Substitutions in a nanobody against YciE

The target is the ferritin-like metal-binding protein YciE from Oceanospirillaceae. The binder is a nanobody, numbered sequentially along the chain shown. Both the structures and the outcomes here are computed: each change is judged by how confidently a structure prediction model places the two proteins together, and nothing has been measured.

Target sequence: MSYRTVGDILEFSEGLHRHASALYEQLRDDTQRERVDMMLKLLADHEQRLATALERYRDGNKAAILNEWHQFEAADVADIVMDAKELHMDISVTELVQLALKVDDYLISAYQQLAAEASSAEVRALFEDLANLEQAEKISAVRAALSVDDW
Starting nanobody: QVQLVESGGGLVQAGGSLRLSCAVSGRTSNIRFFGWFRQAPGKEREFVAGIQWKDGATYVADSAKGRFTISRDNAKNSVYLQMDSLKPEDTALYYCAASHFPFGYGADWEGLSDYWGQGTQVTVSS

Modelled complex:
Amino acid sequence: MSYRTVGDILEFSEGLHRHASALYEQLRDDTQRERVDMMLKLLADHEQRLATALERYRDGNKAAILNEWHQFEAADVADIVMDAKELHMDISVTELVQLALKVDDYLISAYQQLAAEASSAEVRALFEDLANLEQAEKISAVRAALSVDDW
Amino acid sequence: QVQLVESGGGLVQAGGSLRLSCAVSGRTSNIRFFGWFRQAPGKEREFVAGIQWKDGATYVADSAKGRFTISRDNAKNSVYLQMDSLKPEDTALYYCAASHFPFGYGADWEGLSDYWGQGTQVTVSS
């Protein structure tokens, strides 16, 4: 059974998004395919926006809220963290989107569970807001992917 | 984007000392953890030591405890590995790595590292 503060959970979530963004940017150096490069840029920006939002939530909350302890499992990071060996030059736009959504779907589920188990109304509202933010960015990423695929 | 360049490797006698340096450049404001890894021929890359950027807490693998010390110099954007009481089994290619993840999440520090240097060779003769 693992416990983390709200602040630690936000740091972990930010790390996931920045890791994904870094991988997508690195792959742009390797790909020769214009549509894949466009999608990598869109996904890197998507992840960067989410990381920046998490940083703002951390900066905008009281220390008391950030120091609250909650049960949080960060296990199976290998199941959600992409590395360069899983991304290759033949990868399709569809495959890229599917990999990117694994991070978003993991965090949406984690935030919903944290909100349901929250010890205070403020912590519940924080994680509900984060779940909604992730869902909105997920929809935006899917719409962008459909636009790239139509070309 | 973060770039890491290792230096300070070389040939040293058993019982000797060596100091590795990792020069860090690029956008580092969101890096939470720096680490040293090593890979001996025919073996998997393994964690050696790491430093959490927020509070300076350090972590050293059991094989290196009491012999290796990791430190940082924020003014020079550098991370160091001081290696004392070197043994032939310390012979390896040593890599500096940086991560957006703080220490204490996940079991696989190699997989959590976002940026890697090219490595510097350390050879310990008996």

The site poses a mixed chemical problem. On the target's helices, acidic Glu11 and Glu14 lie near basic Arg18 and Arg58, so a charge that suits one neighbor may repel another. Beside them is a greasy surface that includes Phe12, Leu16, Ala22 and Val77. At the start, the binder's Arg32 (CDR1) and Lys54 (CDR2) pair with Glu11, while Phe101 (CDR3) covers Phe12 and Leu16. Asp114 (CDR3) hydrogen-bonds to the target's His19.

Trial 1. Gly111 in CDR3 lies near the target's His19 but has no side chain to offer. What does G111K do?
Prediction: the substitution is favored by the calculation, and it joins the parent sequence. Gly111 made only slight contact with His19. The side chain of Lys111 hydrogen-bonds to the backbone of Ala78 and rests against Val81 and Asp83. The likely reason is reach, which glycine lacks.

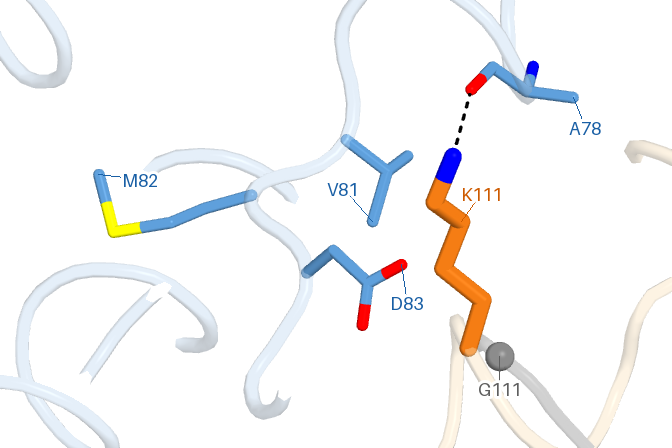
Close-up of G111K with target residues Ala78, Val81, Met82 and Asp83; the old side chain is gray, the new one orange and the target's residues blue. In every panel, a dashed line is a polar contact in that particular model; the text follows the consensus of the predictions, so the two can differ.

Trial 2. Two CDR3 neighbors change together, F103G and G104W, so a large aromatic ring moves one place along the loop. Does the position of the ring matter?
Prediction: the modelled interaction gets stronger, and both substitutions are kept. Phe103 had no steady contact with the target, and neither does Gly103. Trp104 lies against Arg4, Asp8 and Phe12, replacing a backbone hydrogen bond from Gly104 to Arg4. Tyr105 loses its hydrogen bond to the backbone of Asp8. The new aromatic contact probably helps, though the pair was not separated.

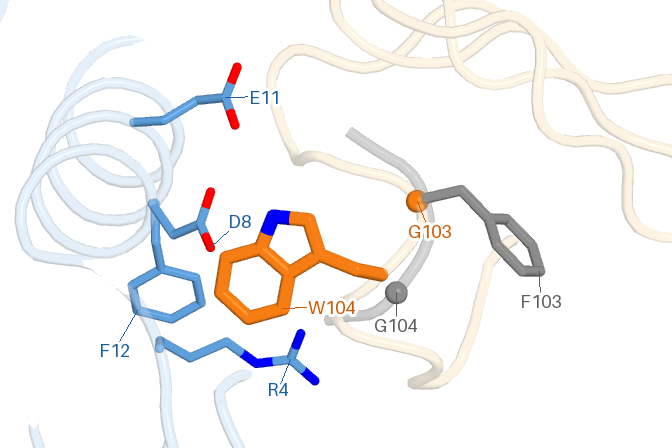
Close-up of F103G and G104W with target residues Arg4, Asp8, Glu11 and Phe12.

Trial 3. Is the charge at position 111 needed, or only the length? K111M keeps a long side chain and drops the charge.
Prediction: the calculation sees little difference, so Lys111 stays. The lysine's hydrogen bond to the backbone of Ala78 disappears, while Met111 touches Val77 as well as Ala78. Greasy contact may make up for the lost polar one.

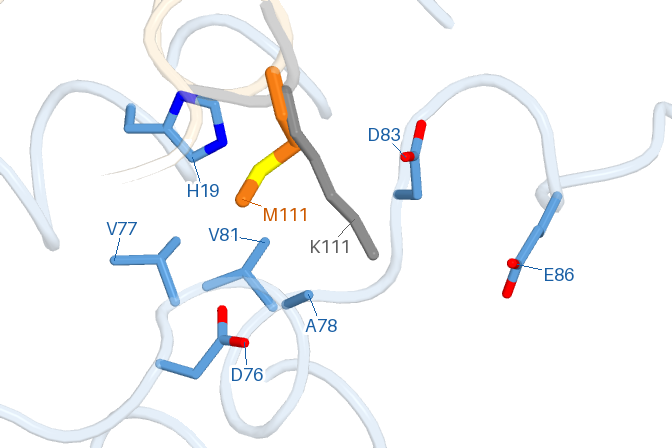
Close-up of K111M with target residues His19, Asp76, Val77, Ala78, Val81, Asp83 and Glu86.

Trial 4. Asp114 in CDR3 hydrogen-bonds to His19, but Ala22 and Leu23 are close by. What follows from D114V?
Prediction: the substitution is favored, and Val114 enters the parent sequence. The side chain's bond to His19 is lost, yet Val114 still touches His19 and adds Ala22 and Leu23. The binder's backbone keeps its hydrogen bond to Gln26. A nonpolar side chain plausibly suits these nonpolar neighbors better than a charged one.

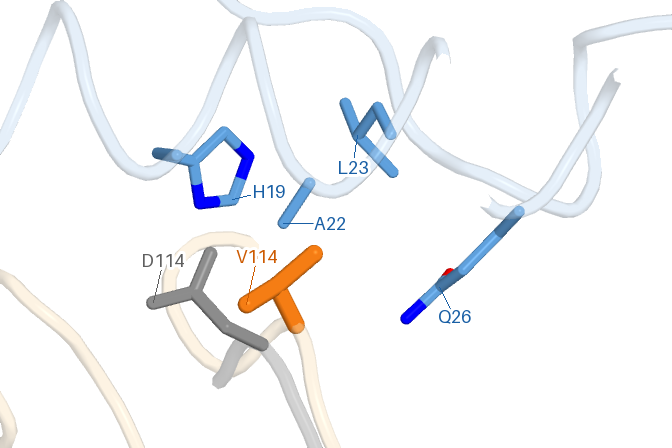
Close-up of D114V with target residues His19, Ala22, Leu23 and Gln26.

Trial 5. Four substitutions arrive at once: K54R in CDR2, with P102G, L112G and Y115T in CDR3. Can the interface absorb them all?
Prediction: the set is strongly disfavored, and the parent sequence stands. Before, Pro102 lay on Glu11 and Tyr115 on Ala22, while Lys54 and Leu112 made only light contacts. Afterwards the model cannot place the binder reliably, so there are no new contacts to read. Three CDR3 side chains shrink together, which may be the trouble, but no single change can be blamed.

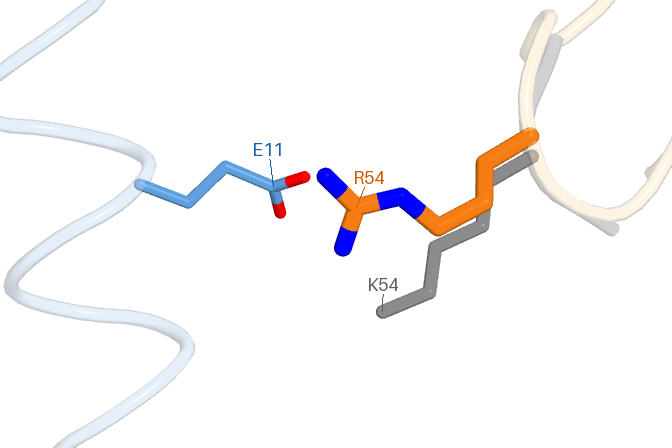
Close-up of K54R, laid onto the earlier design's pose, with target residue Glu11.

Trial 6. Arg32 in CDR1 pairs with Glu11 and Glu14 but sits near the like-charged Arg58. How does R32K fare, alongside A57I in CDR2?
Prediction: the result is about level, and neither substitution is carried forward. Lys32 keeps its salt bridge with Glu11, loses the one with Glu14 and no longer crowds Arg58. Residue 57 has no steady contact in either form. The positive charge is retained, which fits the small effect.

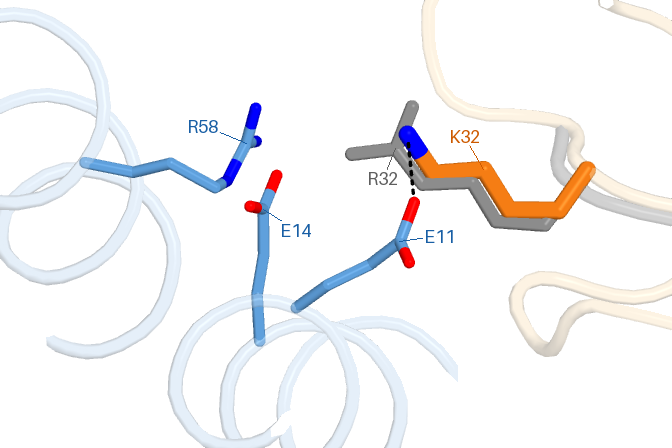
Close-up of R32K with target residues Glu11, Glu14 and Arg58.

Trial 7. Asn30 in CDR1 rests on Arg18. N30D puts a negative charge there, with Glu14 and Glu55 also close. Attraction or repulsion?
Prediction: the score hardly moves, and Asn30 remains. Asp30 gains a salt bridge with Arg18 but also comes near the two like-charged glutamates. These effects may roughly cancel.

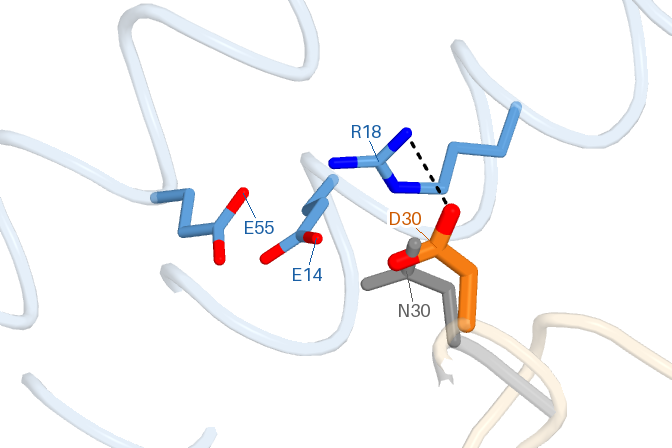
Close-up of N30D with target residues Glu14, Arg18 and Glu55.

Trial 8. Four CDR3 residues change: H100Y, F101V, K111P and Y115A. Is so much change tolerated?
Prediction: the modelled interaction holds at about the same strength, and the parent sequence is unchanged. Tyr100 touches Gly15 and Arg18, as His100 did. Val101 keeps Phe12, Gly15 and Leu16 but loses His19 and Val77. Pro111 meets Val77, and Ala115 gives up Tyr115's contact with Ala22. Gains and losses could be offsetting one another.

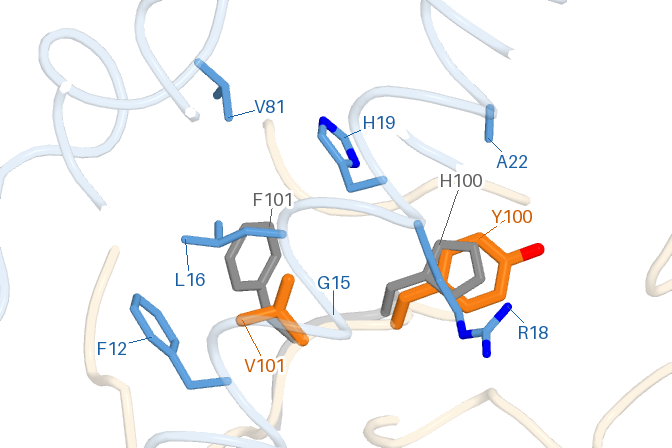
Close-up of H100Y and F101V with target residues Phe12, Gly15, Leu16, Arg18, His19, Ala22 and Val81.

Trial 9. Now K111S and Y115K, both in CDR3, make one position small and polar and the other long and charged. Does the binder stay put?
Prediction: the pair is heavily disfavored, and neither is kept. The binder shifts on the target: Arg32 loses Glu11, while the binder's Arg27 pairs with the target's Asp29. Ser111 makes only faint contact, and Lys115 has no steady partner where Tyr115 touched Ala22. The contacts do not show which substitution is responsible.

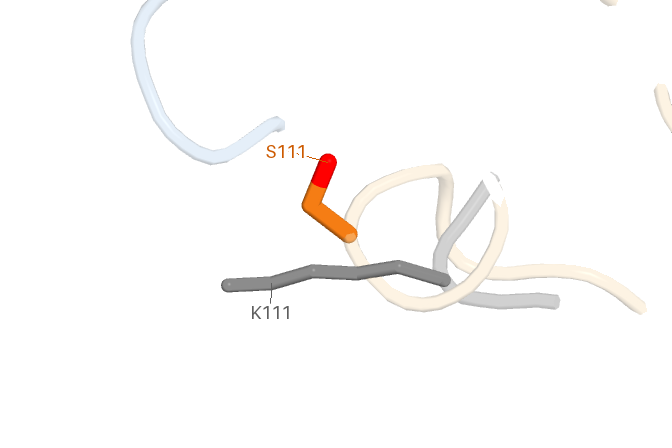
Close-up of K111S, with the old binder laid onto the new pose and no target residue near enough to be drawn.

Trial 10. F101H, K111I, V114Y and Y115D alter four CDR3 positions. What becomes of the greasy contacts?
Prediction: the modelled interaction gets far weaker, and the parent sequence stays. Phe101 had covered Phe12, Gly15, Leu16, His19 and Val77, and Val114 had touched His19, Ala22 and Leu23. No dependable arrangement replaces them. Polar groups at 101 and 115 may fit this surface poorly, but the four effects cannot be separated.

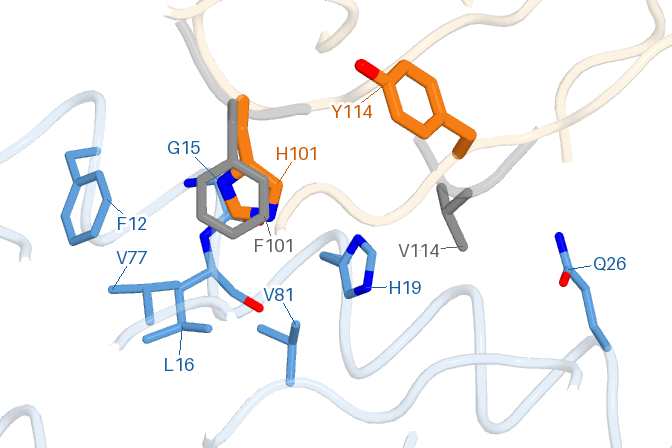
Close-up of F101H and V114Y, laid onto the earlier design's pose, with target residues Phe12, Gly15, Leu16, His19, Gln26, Val77 and Val81.

Trial 11. The two CDR1 substitutions N30D and R32K are now combined. Do they add up to more than either did before?
Prediction: there is no clear change, and neither is adopted. Asp30 again bridges to Arg18 near Glu14 and Glu55. Lys32 keeps Glu11, loses Glu14 and stays close to Arg58. Favorable and unfavorable charges still appear balanced.

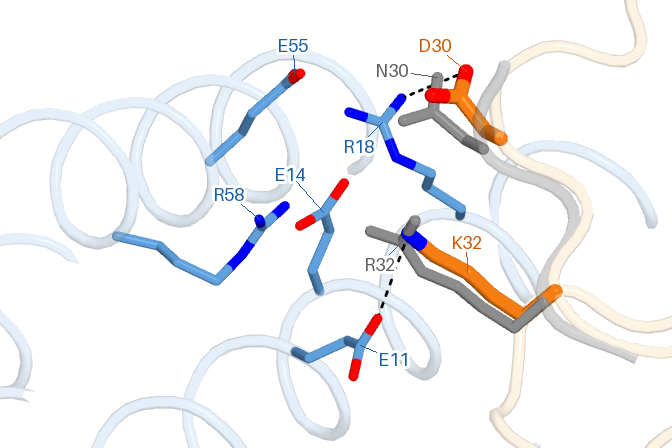
Close-up of N30D and R32K with target residues Glu11, Glu14, Arg18, Glu55 and Arg58.

Trial 12. Leu112 in CDR3 touches His19, Val77 and Val81 only lightly. Is it dispensable, as L112S would test?
Prediction: the substitution alone is strongly disfavored, and Leu112 stays. Ser112 has no steady contact, and the binder shifts: Arg32 leaves Glu11, and Arg27 pairs with the target's Asp29. Losing a greasy side chain may matter here, though such light contacts do not fully explain so large an effect.

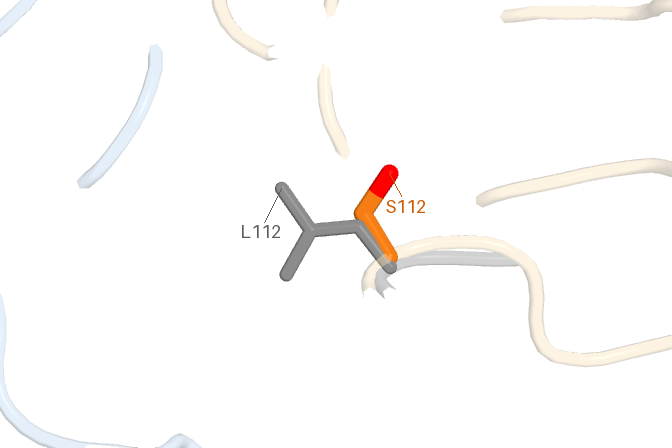
Close-up of L112S, with the old binder laid onto the new pose and no target residue near enough to be drawn.

Trial 13. N30D and R32K return, joined by H100Y and Y105P in CDR3. Does the company change their fate?
Prediction: the set of four is favored, and all of it enters the parent sequence. The CDR1 contacts match those of trial 11. Tyr100 rests on Arg18 and His19. Pro105 gives up Tyr105's contacts with Phe12, Ala74 and Val77, while Trp104 gains Ala74. Since N30D with R32K made no clear difference, the gain probably depends on H100Y, Y105P or both, but the contacts do not settle which.

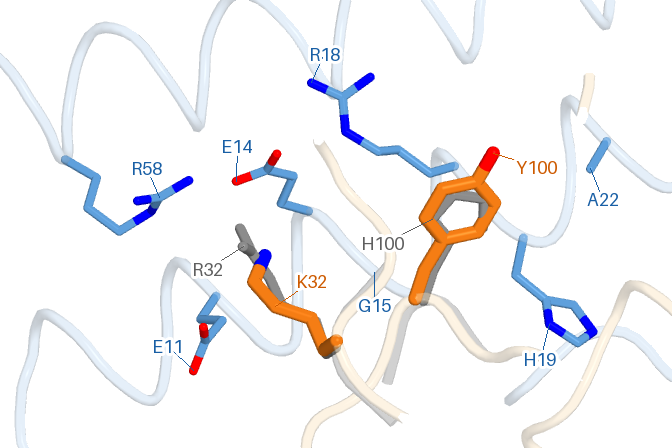
Close-up of R32K and H100Y with target residues Glu11, Glu14, Gly15, Arg18, His19, Ala22 and Arg58.

Trial 14. V114N restores a polar side chain at position 114. Would extra hydrogen bonds pay?
Prediction: the modelled interaction gets weaker, and Val114 is retained. Asn114 hydrogen-bonds to His19, both side chain and backbone, and the binder's backbone bond to Gln26 survives. Contact with Leu23 is lost, as is Lys32's salt bridge with Glu11. Polarity again seems a poor match beside Ala22 and Leu23.

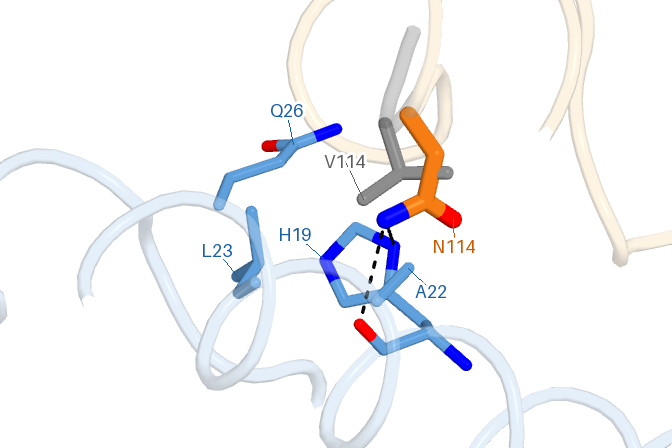
Close-up of V114N with target residues His19, Ala22, Leu23 and Gln26.

Trial 15. Two CDR3 substitutions come together: Y100H, which brings back the starting histidine, and L112P. Can proline stand in for Leu112?
Prediction: the pair is strongly disfavored, and the parent sequence is kept. Tyr100 had touched Arg18 and His19, and Leu112 had touched Val81. The model finds no reliable placement for the new pair. Histidine was present in earlier parents, so L112P is the likelier culprit, though it was not tested alone.

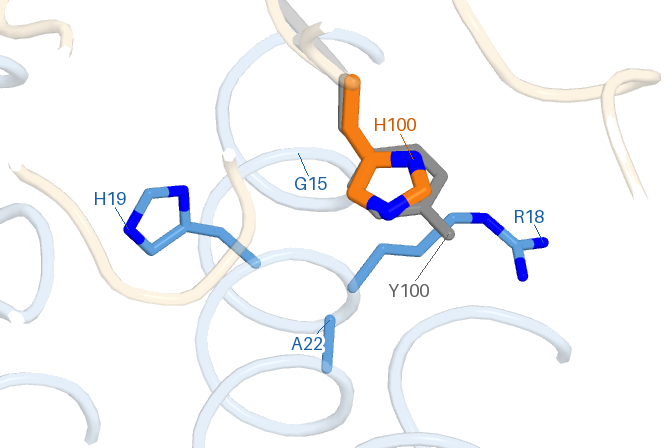
Close-up of Y100H, laid onto the earlier design's pose, with target residues Gly15, Arg18, His19 and Ala22.

Trial 16. Q52L in CDR2 joins F101L, P102R and A107I in CDR3. Do more grease and a new positive charge help?
Prediction: the calculation is nearly indifferent, and none of the four is taken up. Leu101 keeps most of Phe101's contacts but loses Val77. Arg102 forms salt bridges with Asp8 and Glu11, while Lys32 loses its own with Glu11. Ile107 reaches Ala78, and Leu52 touches nothing steadily. The new charge pairs may simply replace old contacts.

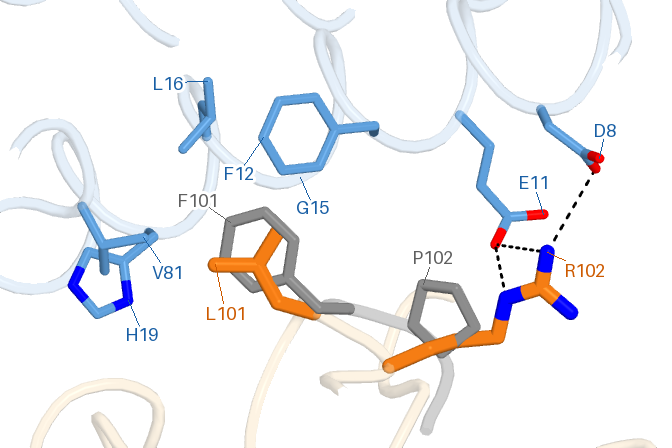
Close-up of F101L and P102R with target residues Asp8, Glu11, Phe12, Gly15, Leu16, His19 and Val81.

The overall best is the parent sequence set in trial 13. It carries N30D, R32K, H100Y, F103G, G104W, Y105P, G111K and D114V, and is predicted to be far better than the start.

Best nanobody: QVQLVESGGGLVQAGGSLRLSCAVSGRTSDIKFFGWFRQAPGKEREFVAGIQWKDGATYVADSAKGRFTISRDNAKNSVYLQMDSLKPEDTALYYCAASYFPGWPGADWEKLSVYWGQGTQVTVSS

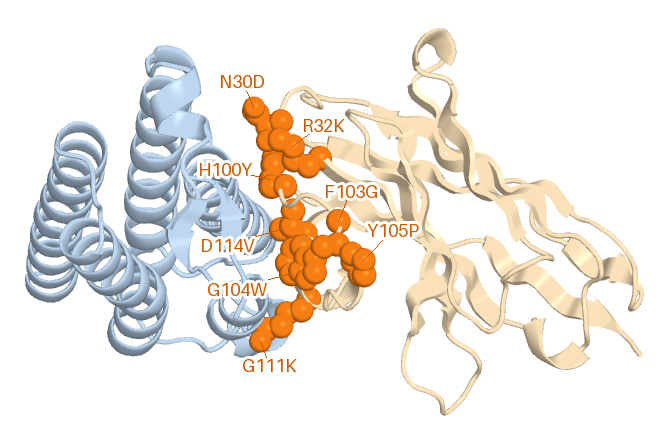
The whole final complex, with the target pale blue, the binder pale orange and the side chains that differ from the start shown as orange spheres.

What does this target want from a binder? The predictions favor a greasy CDR3 core with charges at its edge. Position 101 should be nonpolar: Phe serves well, and Val and Leu held level within sets, while His appeared only in a set that failed. Position 112 favors Leu, since Ser alone was costly and both sets with Gly or Pro failed. Position 114 favors Val over Asp or Asn. Trp104 offers aromatic contact with Phe12, though its benefit was never separated from F103G.

At 111, a long side chain is favored over glycine, and Lys and Met look equivalent. At 32, a positive charge facing Glu11 is worth keeping, as either Arg or Lys. Asp30 can pair with Arg18 but shows no clear benefit by itself. Tyr100 and Pro105 belong to a favored set, their separate shares unknown. Tyr115 touches Ala22, yet its replacement by Ala was tolerated in one set, so its importance is unsettled. The main things to avoid are polar side chains beside Ala22 and Leu23, and any trimming of Leu112, however light its contacts look.